Designing a nanobody against a Peptostreptococcus antibiotic biosynthesis monooxygenase

The surface that this nanobody covered on its target, an antibiotic biosynthesis monooxygenase from Peptostreptococcus, was formed by two helical stretches and an adjoining loop. It combined alanines and larger hydrophobic side chains with several acidic residues and lysines. All structures and outcomes were computed rather than measured, with each effect judged by comparing predicted interfaces.

Target sequence: MLTVFVRVKVKPNFEDDYVAAAKALVKSSRKELENITYDFCRIDGSDHEYCFVERWESYSSLEKHQASQHYIDAKAVFEELVEDIQTTIGEMI

Starting nanobody, a VHH of 119 residues: EVQLVESGGGLVQPGGSLTLSCAASGSTFSAFRMAWYRQAPGKKRELVAGIFSRGNTLYMDSVKGRFTISRDNAKNSVYLQMNSLRAEDTAVYYCAAIYIPDGALHIYWGQGTLVTVSS

Modelled complex:
């Protein structure tokens, strides 16, 4: 079981556009059989920072997610809207 | 199913102008985002300009002040006004549209239209 934490800083004035695309990604990702959880959050105290907190069955599950059309489509939009992305992956102990 | 049809490409002299058009058909939904990409021979496809349904725009640095993206939401159409054209703007220009009809993203691509800037 993997936990994926993604922290995102969004370009000023594109927050609403980013949130709409991110919610669509969440909806599609939760339909994947091997997705355990997929949560999208605003970082408390910030107007421009968000995170994803994801749990997947395995590294193979995460690889299938990243090859999916809904991930590819969302990534194309996100690359236009973000200033910074940081990803951390951990195994459950 | 959604189809995108680009038009307006052609041969133009440096310093000239062109207007590209892209119309979406086969959808009853307004596109969340429309954009123009370009690909020169031997190069990766790159974003030129994007416009969202709420009117927010973004441009690559090299086209800022020369290119203007606009859209007609009622027609699901996007336009790219290209002014002060340079040889380095020579590329195949692709229209792209993103729809969120059921809360899921769908991206569609056009066939491309060639812009050649040559003296």
């Amino acid at each position: 079981m993997l936990t994926v934490f993604v922290r995102v800083k969004v370009k000023p004035n594109f927050e609403d556009d980013y949130v709409a695309a991110a919610k669509a990604l969440v909806k599609s990702s939760r339909k994947e059989l091997e997705n355990i959880t997929y949560d999208f959050c605003r970082i408390d105290g910030s107007d421009h920072e968000y995170c994803f907190v994801e749990r997947w069955e395995s590294y193979s599950s995460l690889e299938k997610h990243q090859a999916s059309q809904h991930y590819i489509d969302a990534k194309a939009v996100f690359e236009e809207l973000v200033e910074d992305i940081q990803t951390t992956i951990g195994e459950m102990i | 199913e959604v189809q995108l049809v680009e038009s307006g490409g052609g041969l133009v002299q440096p310093g000239g102008s062109l207007t590209l058009s892209c119309a979406a058909s086969g959808s009853t939904f307004s596109a969340f985002r429309m954009a123009w990409y370009r690909q020169a021979p031997g190069k990766k496809r790159e974003l030129v300009a994007g416009i969202f349904s709420r009117g927010n725009t973004l441009y690559m640095d090299s086209v800022k002040g020369r290119f203007t993206i606009s859209r007609d939401n009622a027609k699901n159409s996007v336009y790219l006004q290209m002014n002060s054209l340079r040889a380095e703007d020579t590329a195949v220009y692709y229209c792209a549209a993103i729809y969120i009809p059921d809360g899921a993203l769908h991206i569609y691509w056009g066939q491309g239209t060639l812009v050649t800037v040559s003296s």

Numbering runs sequentially along each chain and follows no antibody scheme. In the starting model, the binder's CDR1 placed F32 against target D17 and A20, and R33 against target E80, which also met binder framework residue L47. CDR2 used F52, R54, N56 and L58 to cover the target's loop residues N13 and F14 and the neighbouring parts of both helices. CDR3 spanned the helices, reaching target A21, A24 and K27 on one and D73, A74 and V77 on the other. Each variant was made from the best design up to that point, called the working design, and compared with it.

1. Swapping in R33F, in CDR1, was predicted to leave the nanobody a stronger binder of the target. The arginine had rested against target E80 and formed a salt bridge with it, whereas the phenylalanine only grazed target V77. The contacts alone did not explain the gain. One possibility is that the salt bridge was worth little, since pairing two charges requires stripping some water from both. R33F was carried forward.

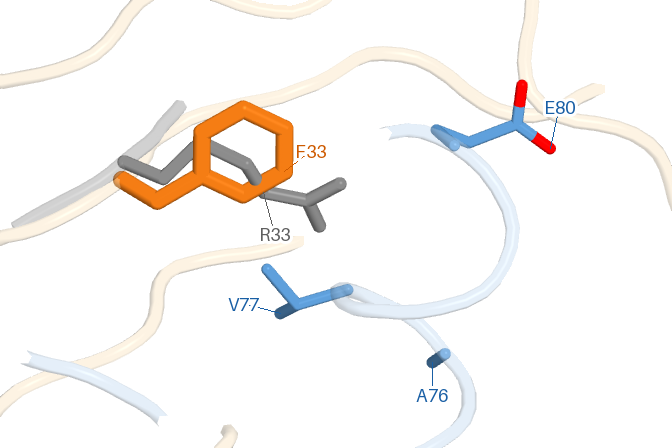
R33F is shown with target A76, V77 and E80, with the old side chain in gray, the new one in orange and the target's residues in blue. Dashes in these pictures mark polar contacts in a single prediction; the text counts only contacts that most of the models share.

2. Predicted engagement of the target by the N56K variant waned. In CDR2, the asparagine had lain against target F14 while hydrogen bonding to target D17 and the backbone of target N13. Lysine still touched N13 and F14, but it made neither bond and found no salt bridge with D17. The short amide probably fitted a local geometry that a long, flexible cation could not, so N56 stayed.

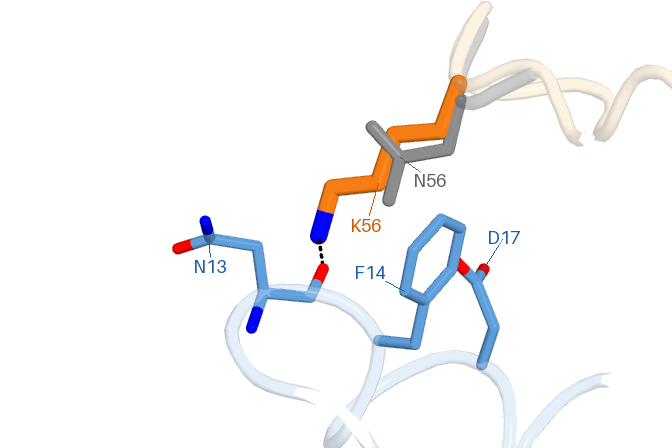
N56K is shown beside target N13, F14 and D17.

3. The binder with F32L, in CDR1, underperformed the working design in the prediction. The phenylalanine had covered target D17, A20 and A21, and with leucine the binder could not be placed on the target reliably. Alanines leave a shallow patch on a helix, which a broad ring may cover better than a smaller, branched side chain. F32 was retained.

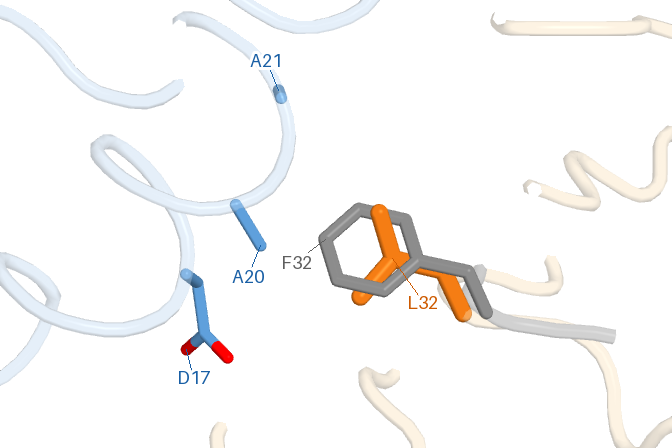
F32L is shown with target D17, A20 and A21.

4. Following G103P, in CDR3, the binder was expected to hold the target far less tightly. The glycine had only brushed target K23, A24 and K27, and the proline variant gave no dependable model of the complex. Such light contacts hardly accounted for so large a loss. Glycine permits backbone angles that proline forbids, so the mutation may have distorted the loop. It was dropped.

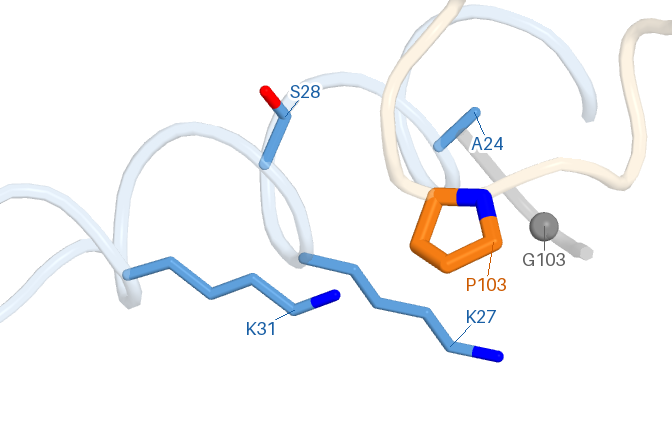
G103P is shown near target A24, K27, S28 and K31.

5. For the I98R variant, modelled binding to the target deteriorated sharply. This CDR3 isoleucine had made only glancing contact with target V77 in the working design, and with arginine the binder's placement became uncertain. A long, charged side chain probably suited the space beside that valine poorly, despite the acidic residues on the same helix. The mutation was not kept.

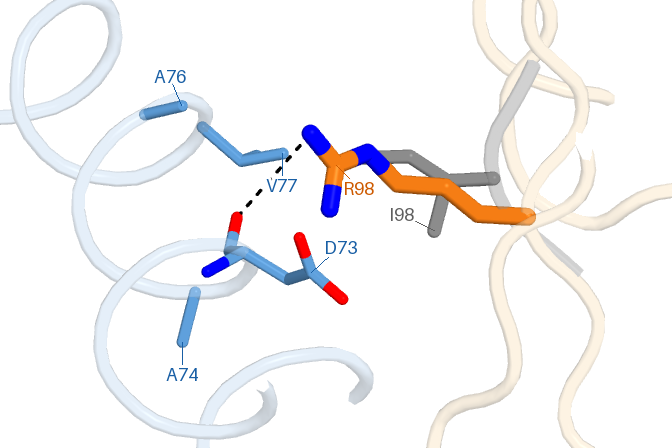
I98R is shown with target D73, A74, A76 and V77.

6. Introducing I107L, in CDR3, made the nanobody a stronger predicted binder. Both side chains rested on target D73, but with leucine the binder's backbone also formed a hydrogen bond to that aspartate. Leucine branches one carbon farther from the main chain than isoleucine does, which may have let the backbone approach more favorably. I107L joined R33F in the working design.

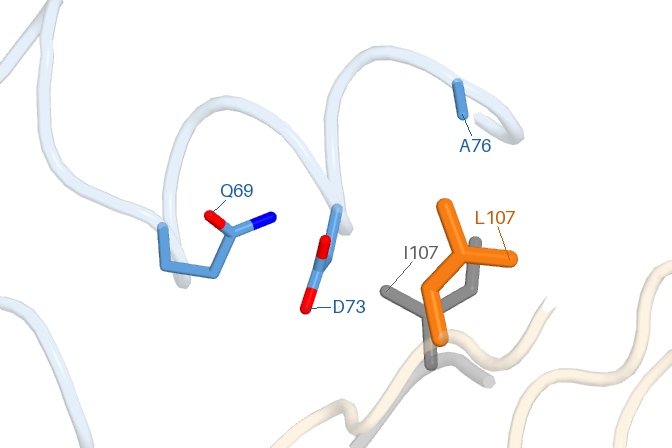
I107L is shown beside target Q69, D73 and A76.

7. Computed engagement of the target by the A104V variant persisted essentially unchanged. Alanine at this CDR3 position had skimmed target A24 and S28, and valine did the same. The added hydrophobic bulk apparently found nothing further to grip, and the working design kept its alanine.

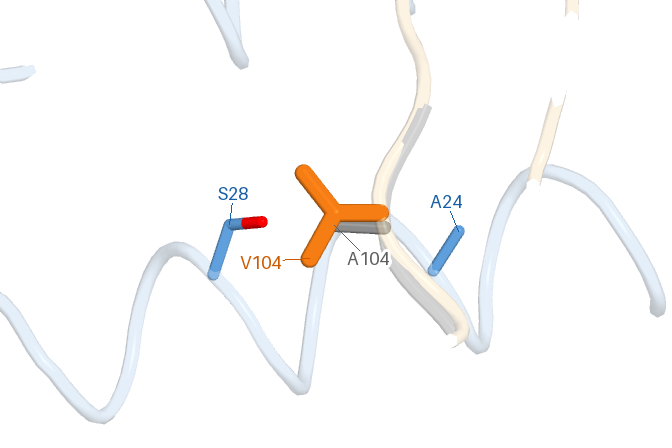
A104V is shown with target A24 and S28.

8. The binder with F32N was predicted to fall far short of the working design. The ring that had lain across target D17, A20 and A21 was gone, and no trustworthy arrangement of the complex emerged. Asparagine is both smaller and polar, and the methyl groups of the target's alanines offer it no hydrogen bonds, which may explain why it fared worse than leucine. F32 again stayed.

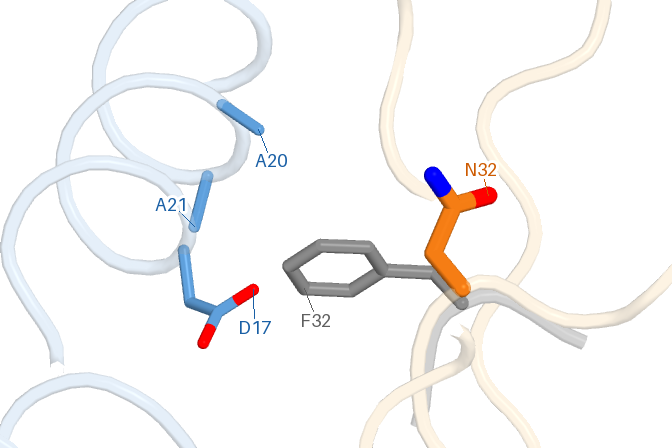
F32N is shown against target D17, A20 and A21.

9. After F52I, in CDR2, the binder was expected to bind much less tightly. The phenylalanine had touched target F14, D17, V77 and L81, thereby linking the loop and both helices. The isoleucine variant could not be positioned with confidence. Hydrophobic character alone seemed insufficient at this junction, where the reach and flat face of the ring probably mattered. F52 was kept.

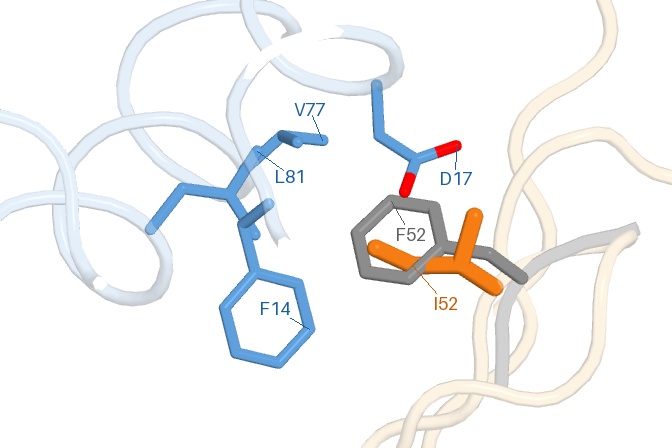
F52I is shown among target F14, D17, V77 and L81.

10. For the F32V variant, predicted binding deteriorated severely. The packing of phenylalanine on target D17, A20 and A21 again gave way to a complex too uncertain to interpret. Valine is nonpolar but shorter than leucine, so the results with leucine, asparagine and valine together suggested that this patch needed a large hydrophobic surface. The variant was set aside.

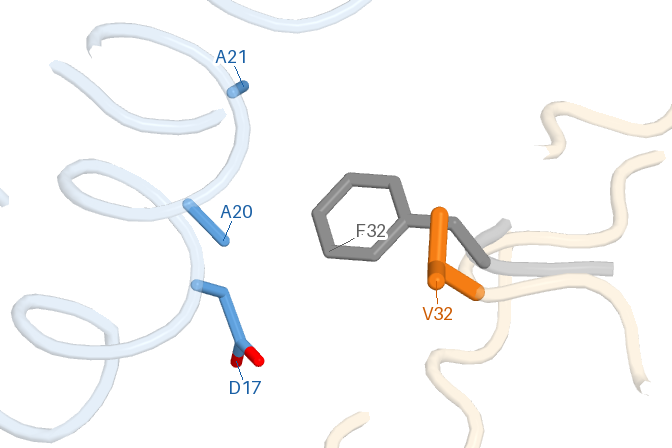
F32V is shown beside target D17, A20 and A21.

11. Swapping in L58D, in CDR2, left a much weaker binder in the prediction. Leucine had lain against target F14 and E80. Aspartate gave up that packing and formed a salt bridge with target K11, but it also brought its negative charge close to E80. Elsewhere, binder F33 gained contact with E80. Charge repulsion and the lost cover on F14 probably outweighed both gains, and L58 remained.

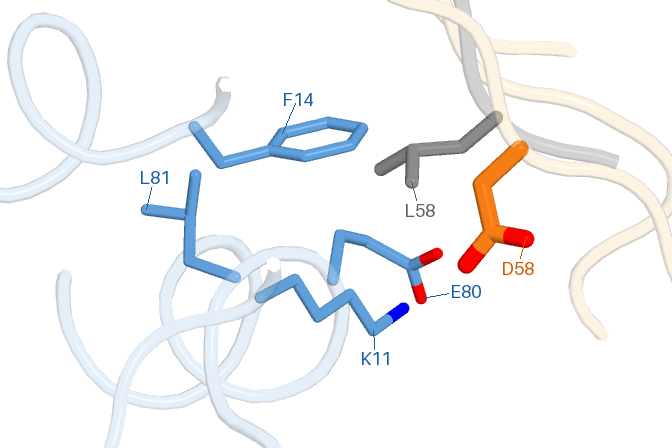
L58D is shown with target K11, F14, E80 and L81.

12. Modelled engagement of the target by the A104E variant intensified. Where alanine had scarcely reached target A24 and S28, glutamate lay along target K27, S28 and K31, hydrogen bonding to the serine and forming a salt bridge with K31. Binder L105 meanwhile lost its contact with target D73. Glutamate appeared to supply what valine had lacked: the length to reach this basic stretch of helix and a charge to complement it. A104E was carried forward.

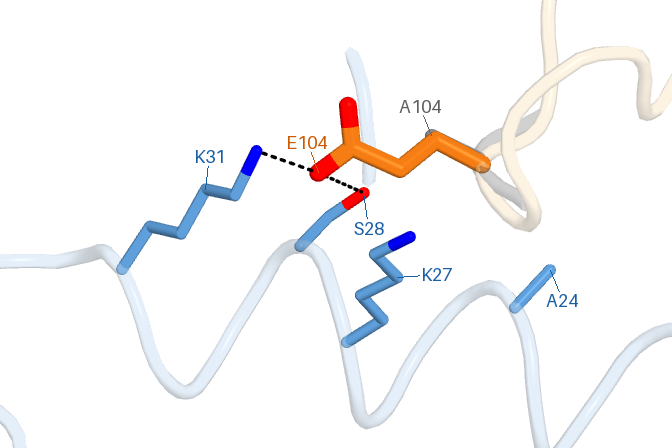
A104E is shown with target A24, K27, S28 and K31.

13. The binder with I98V was predicted to outbind the working design. Both isoleucine and valine packed against target V77, and the differences lay elsewhere in CDR3. Binder L105 left target A24 for target A21 and D73, and the backbone hydrogen bond from binder L107 to D73, missing from the preceding model, returned. Removing a single carbon may have let the loop settle more closely while preserving a nonpolar contact. I98V entered the working design.

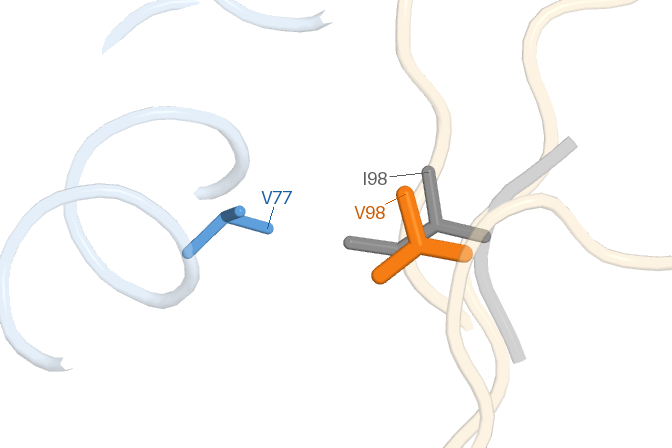
I98V is shown next to target V77.

14. Following R54N, in CDR2, the binder was expected to bind about as tightly as the working design. Arginine had leaned on target D16 and formed salt bridges with both D16 and D17, while asparagine simply hydrogen bonded to D17. A neutral polar contact thus seemed able to stand in for the charge pairs, perhaps because they paid a higher price for shedding water. With no clear gain, R54 stayed.

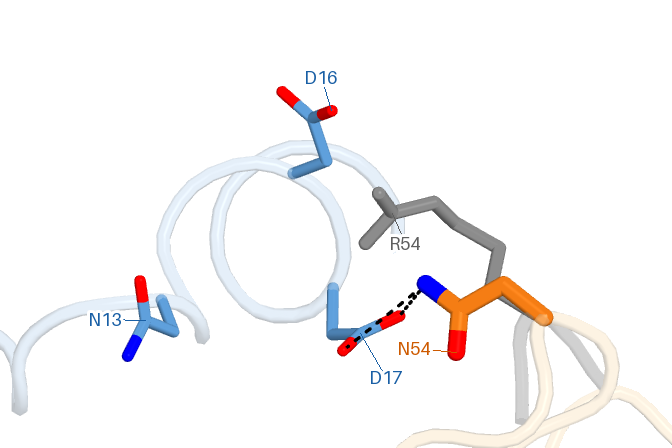
R54N is shown with target N13, D16 and D17.

15. For the V98D variant, computed binding deteriorated greatly. Valine had sat against target V77, and the aspartate variant had no reliable bound orientation. A carboxylate would probably be poorly solvated against that valine and might also be repelled by target D73. Since arginine had also done badly here, the position appeared to reject charge of either sign. V98 was retained.

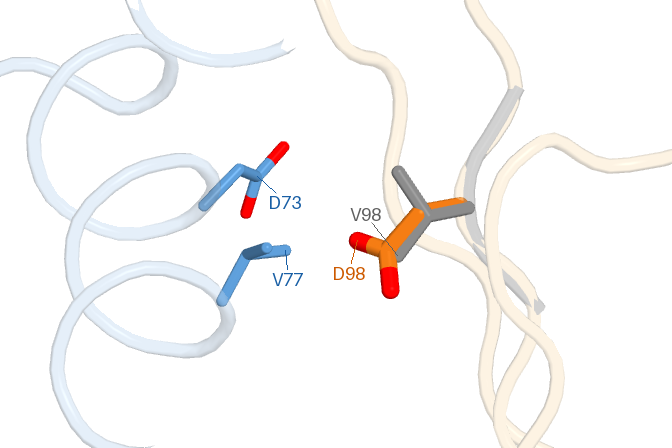
V98D, laid onto the earlier design's pose, is shown with target D73 and V77.

16. Introducing L107W was predicted to make the nanobody a weaker binder. Tryptophan spread over target D73, A76 and V77 and hydrogen bonded to the backbone of D73, replacing the bond made by the leucine's own backbone. Binder L105 shifted from target A21 to A24, binder V98 lost target V77, and binder I100 lost target A24. The bulky ring seemed to win its contacts at the expense of the rest of CDR3, and it was not kept.

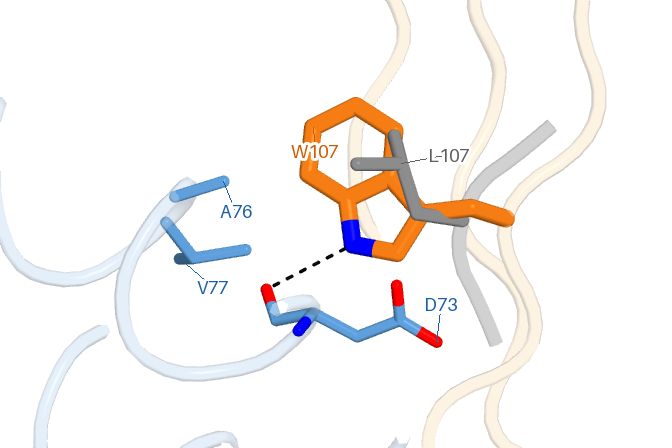
L107W is shown beside target D73, A76 and V77.

17. When L58D was tried again, now alongside A104E and I98V, predicted engagement of the target waned steeply. As before, packing on target F14 and E80 was exchanged for a salt bridge with target K11 and a like charge near E80. Binder L105 also gained target A24 and lost target D73. The changes in CDR3 had not relieved what looked like a local mismatch in CDR2, so L58 stayed.

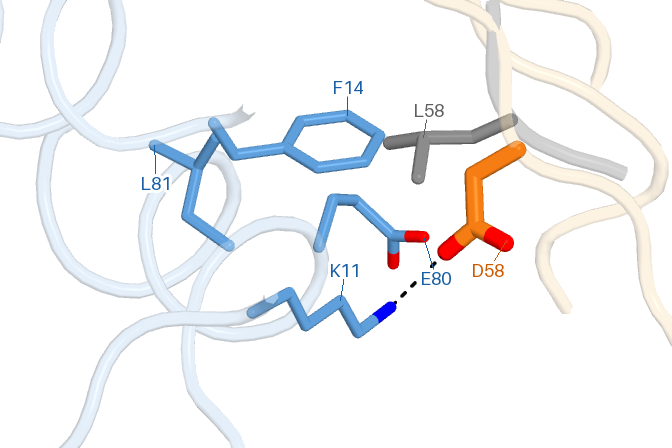
L58D is shown among target K11, F14, E80 and L81.

18. The binder with L107K underperformed the working design in modelled binding. Lysine still rested on target D73, but it formed no salt bridge, and the backbone hydrogen bond disappeared. Binder V98 lost target V77, while binder L105 traded target A21 and D73 for A24. An opposite charge beside the aspartate apparently could not make up for a less favorably seated loop. L107 was retained.

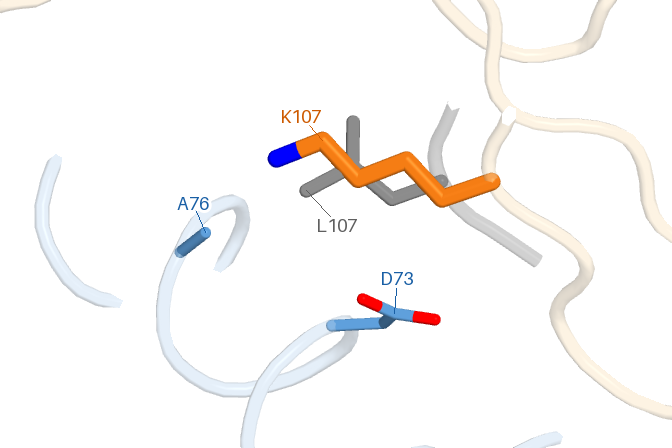
L107K is shown with target D73 and A76.

19. Following L107I, a return to the starting residue, the binder was expected to bind less tightly. Isoleucine kept the packing on target D73 but lacked the backbone hydrogen bond, and binder E104 no longer packed against target K31. This mirrored variant 6 and supported the inference that the position of the side chain's branch mattered. The working design kept leucine.

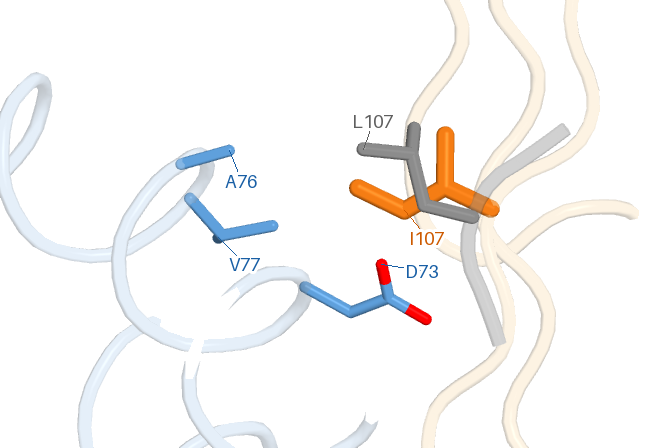
L107I is shown near target D73, A76 and V77.

The best design overall was variant 13, which carried R33F/I98V/A104E/I107L and was predicted to bind far better than the starting nanobody. Its interface was modelled with confidence.

Final sequence: EVQLVESGGGLVQPGGSLTLSCAASGSTFSAFFMAWYRQAPGKKRELVAGIFSRGNTLYMDSVKGRFTISRDNAKNSVYLQMNSLRAEDTAVYYCAAVYIPDGELHLYWGQGTLVTVSS

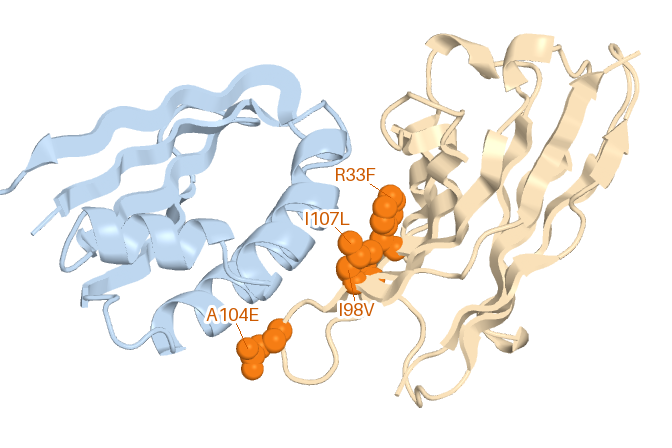
The whole final complex is shown with the target in pale blue, the binder in pale orange and the side chains that differ from the start as orange spheres.

On this target, the predictions favored aromatic rings at binder positions 32 and 52, the first over target D17, A20 and A21 and the second at the junction of target F14, D17, V77 and L81. Beside them, they favored binder N56 for its hydrogen bonds to target N13 and D17, and the nonpolar binder L58 against target F14 and E80. Binder position 54 accepted either arginine or asparagine near target D17, and position 33 did better with phenylalanine than with arginine, for reasons the contacts left unclear.

In CDR3, the predictions favored a small hydrophobic valine at 98 against target V77, glycine over proline at 103, glutamate at 104 facing target K27, S28 and K31, and leucine at 107 with its backbone bonded to target D73. Binder L47, I100, D102 and L105 also lay in the interface but were never varied. The changes to avoid were smaller side chains at binder positions 32 and 52, lysine at 56, aspartate at 58, either charge at 98, and tryptophan, lysine or isoleucine at 107. A salt bridge alone was a poor guide to predicted binding: an added acid helped where it reached the target's lysines from a lightly engaged position, and hurt where it replaced hydrophobic packing next to another acid.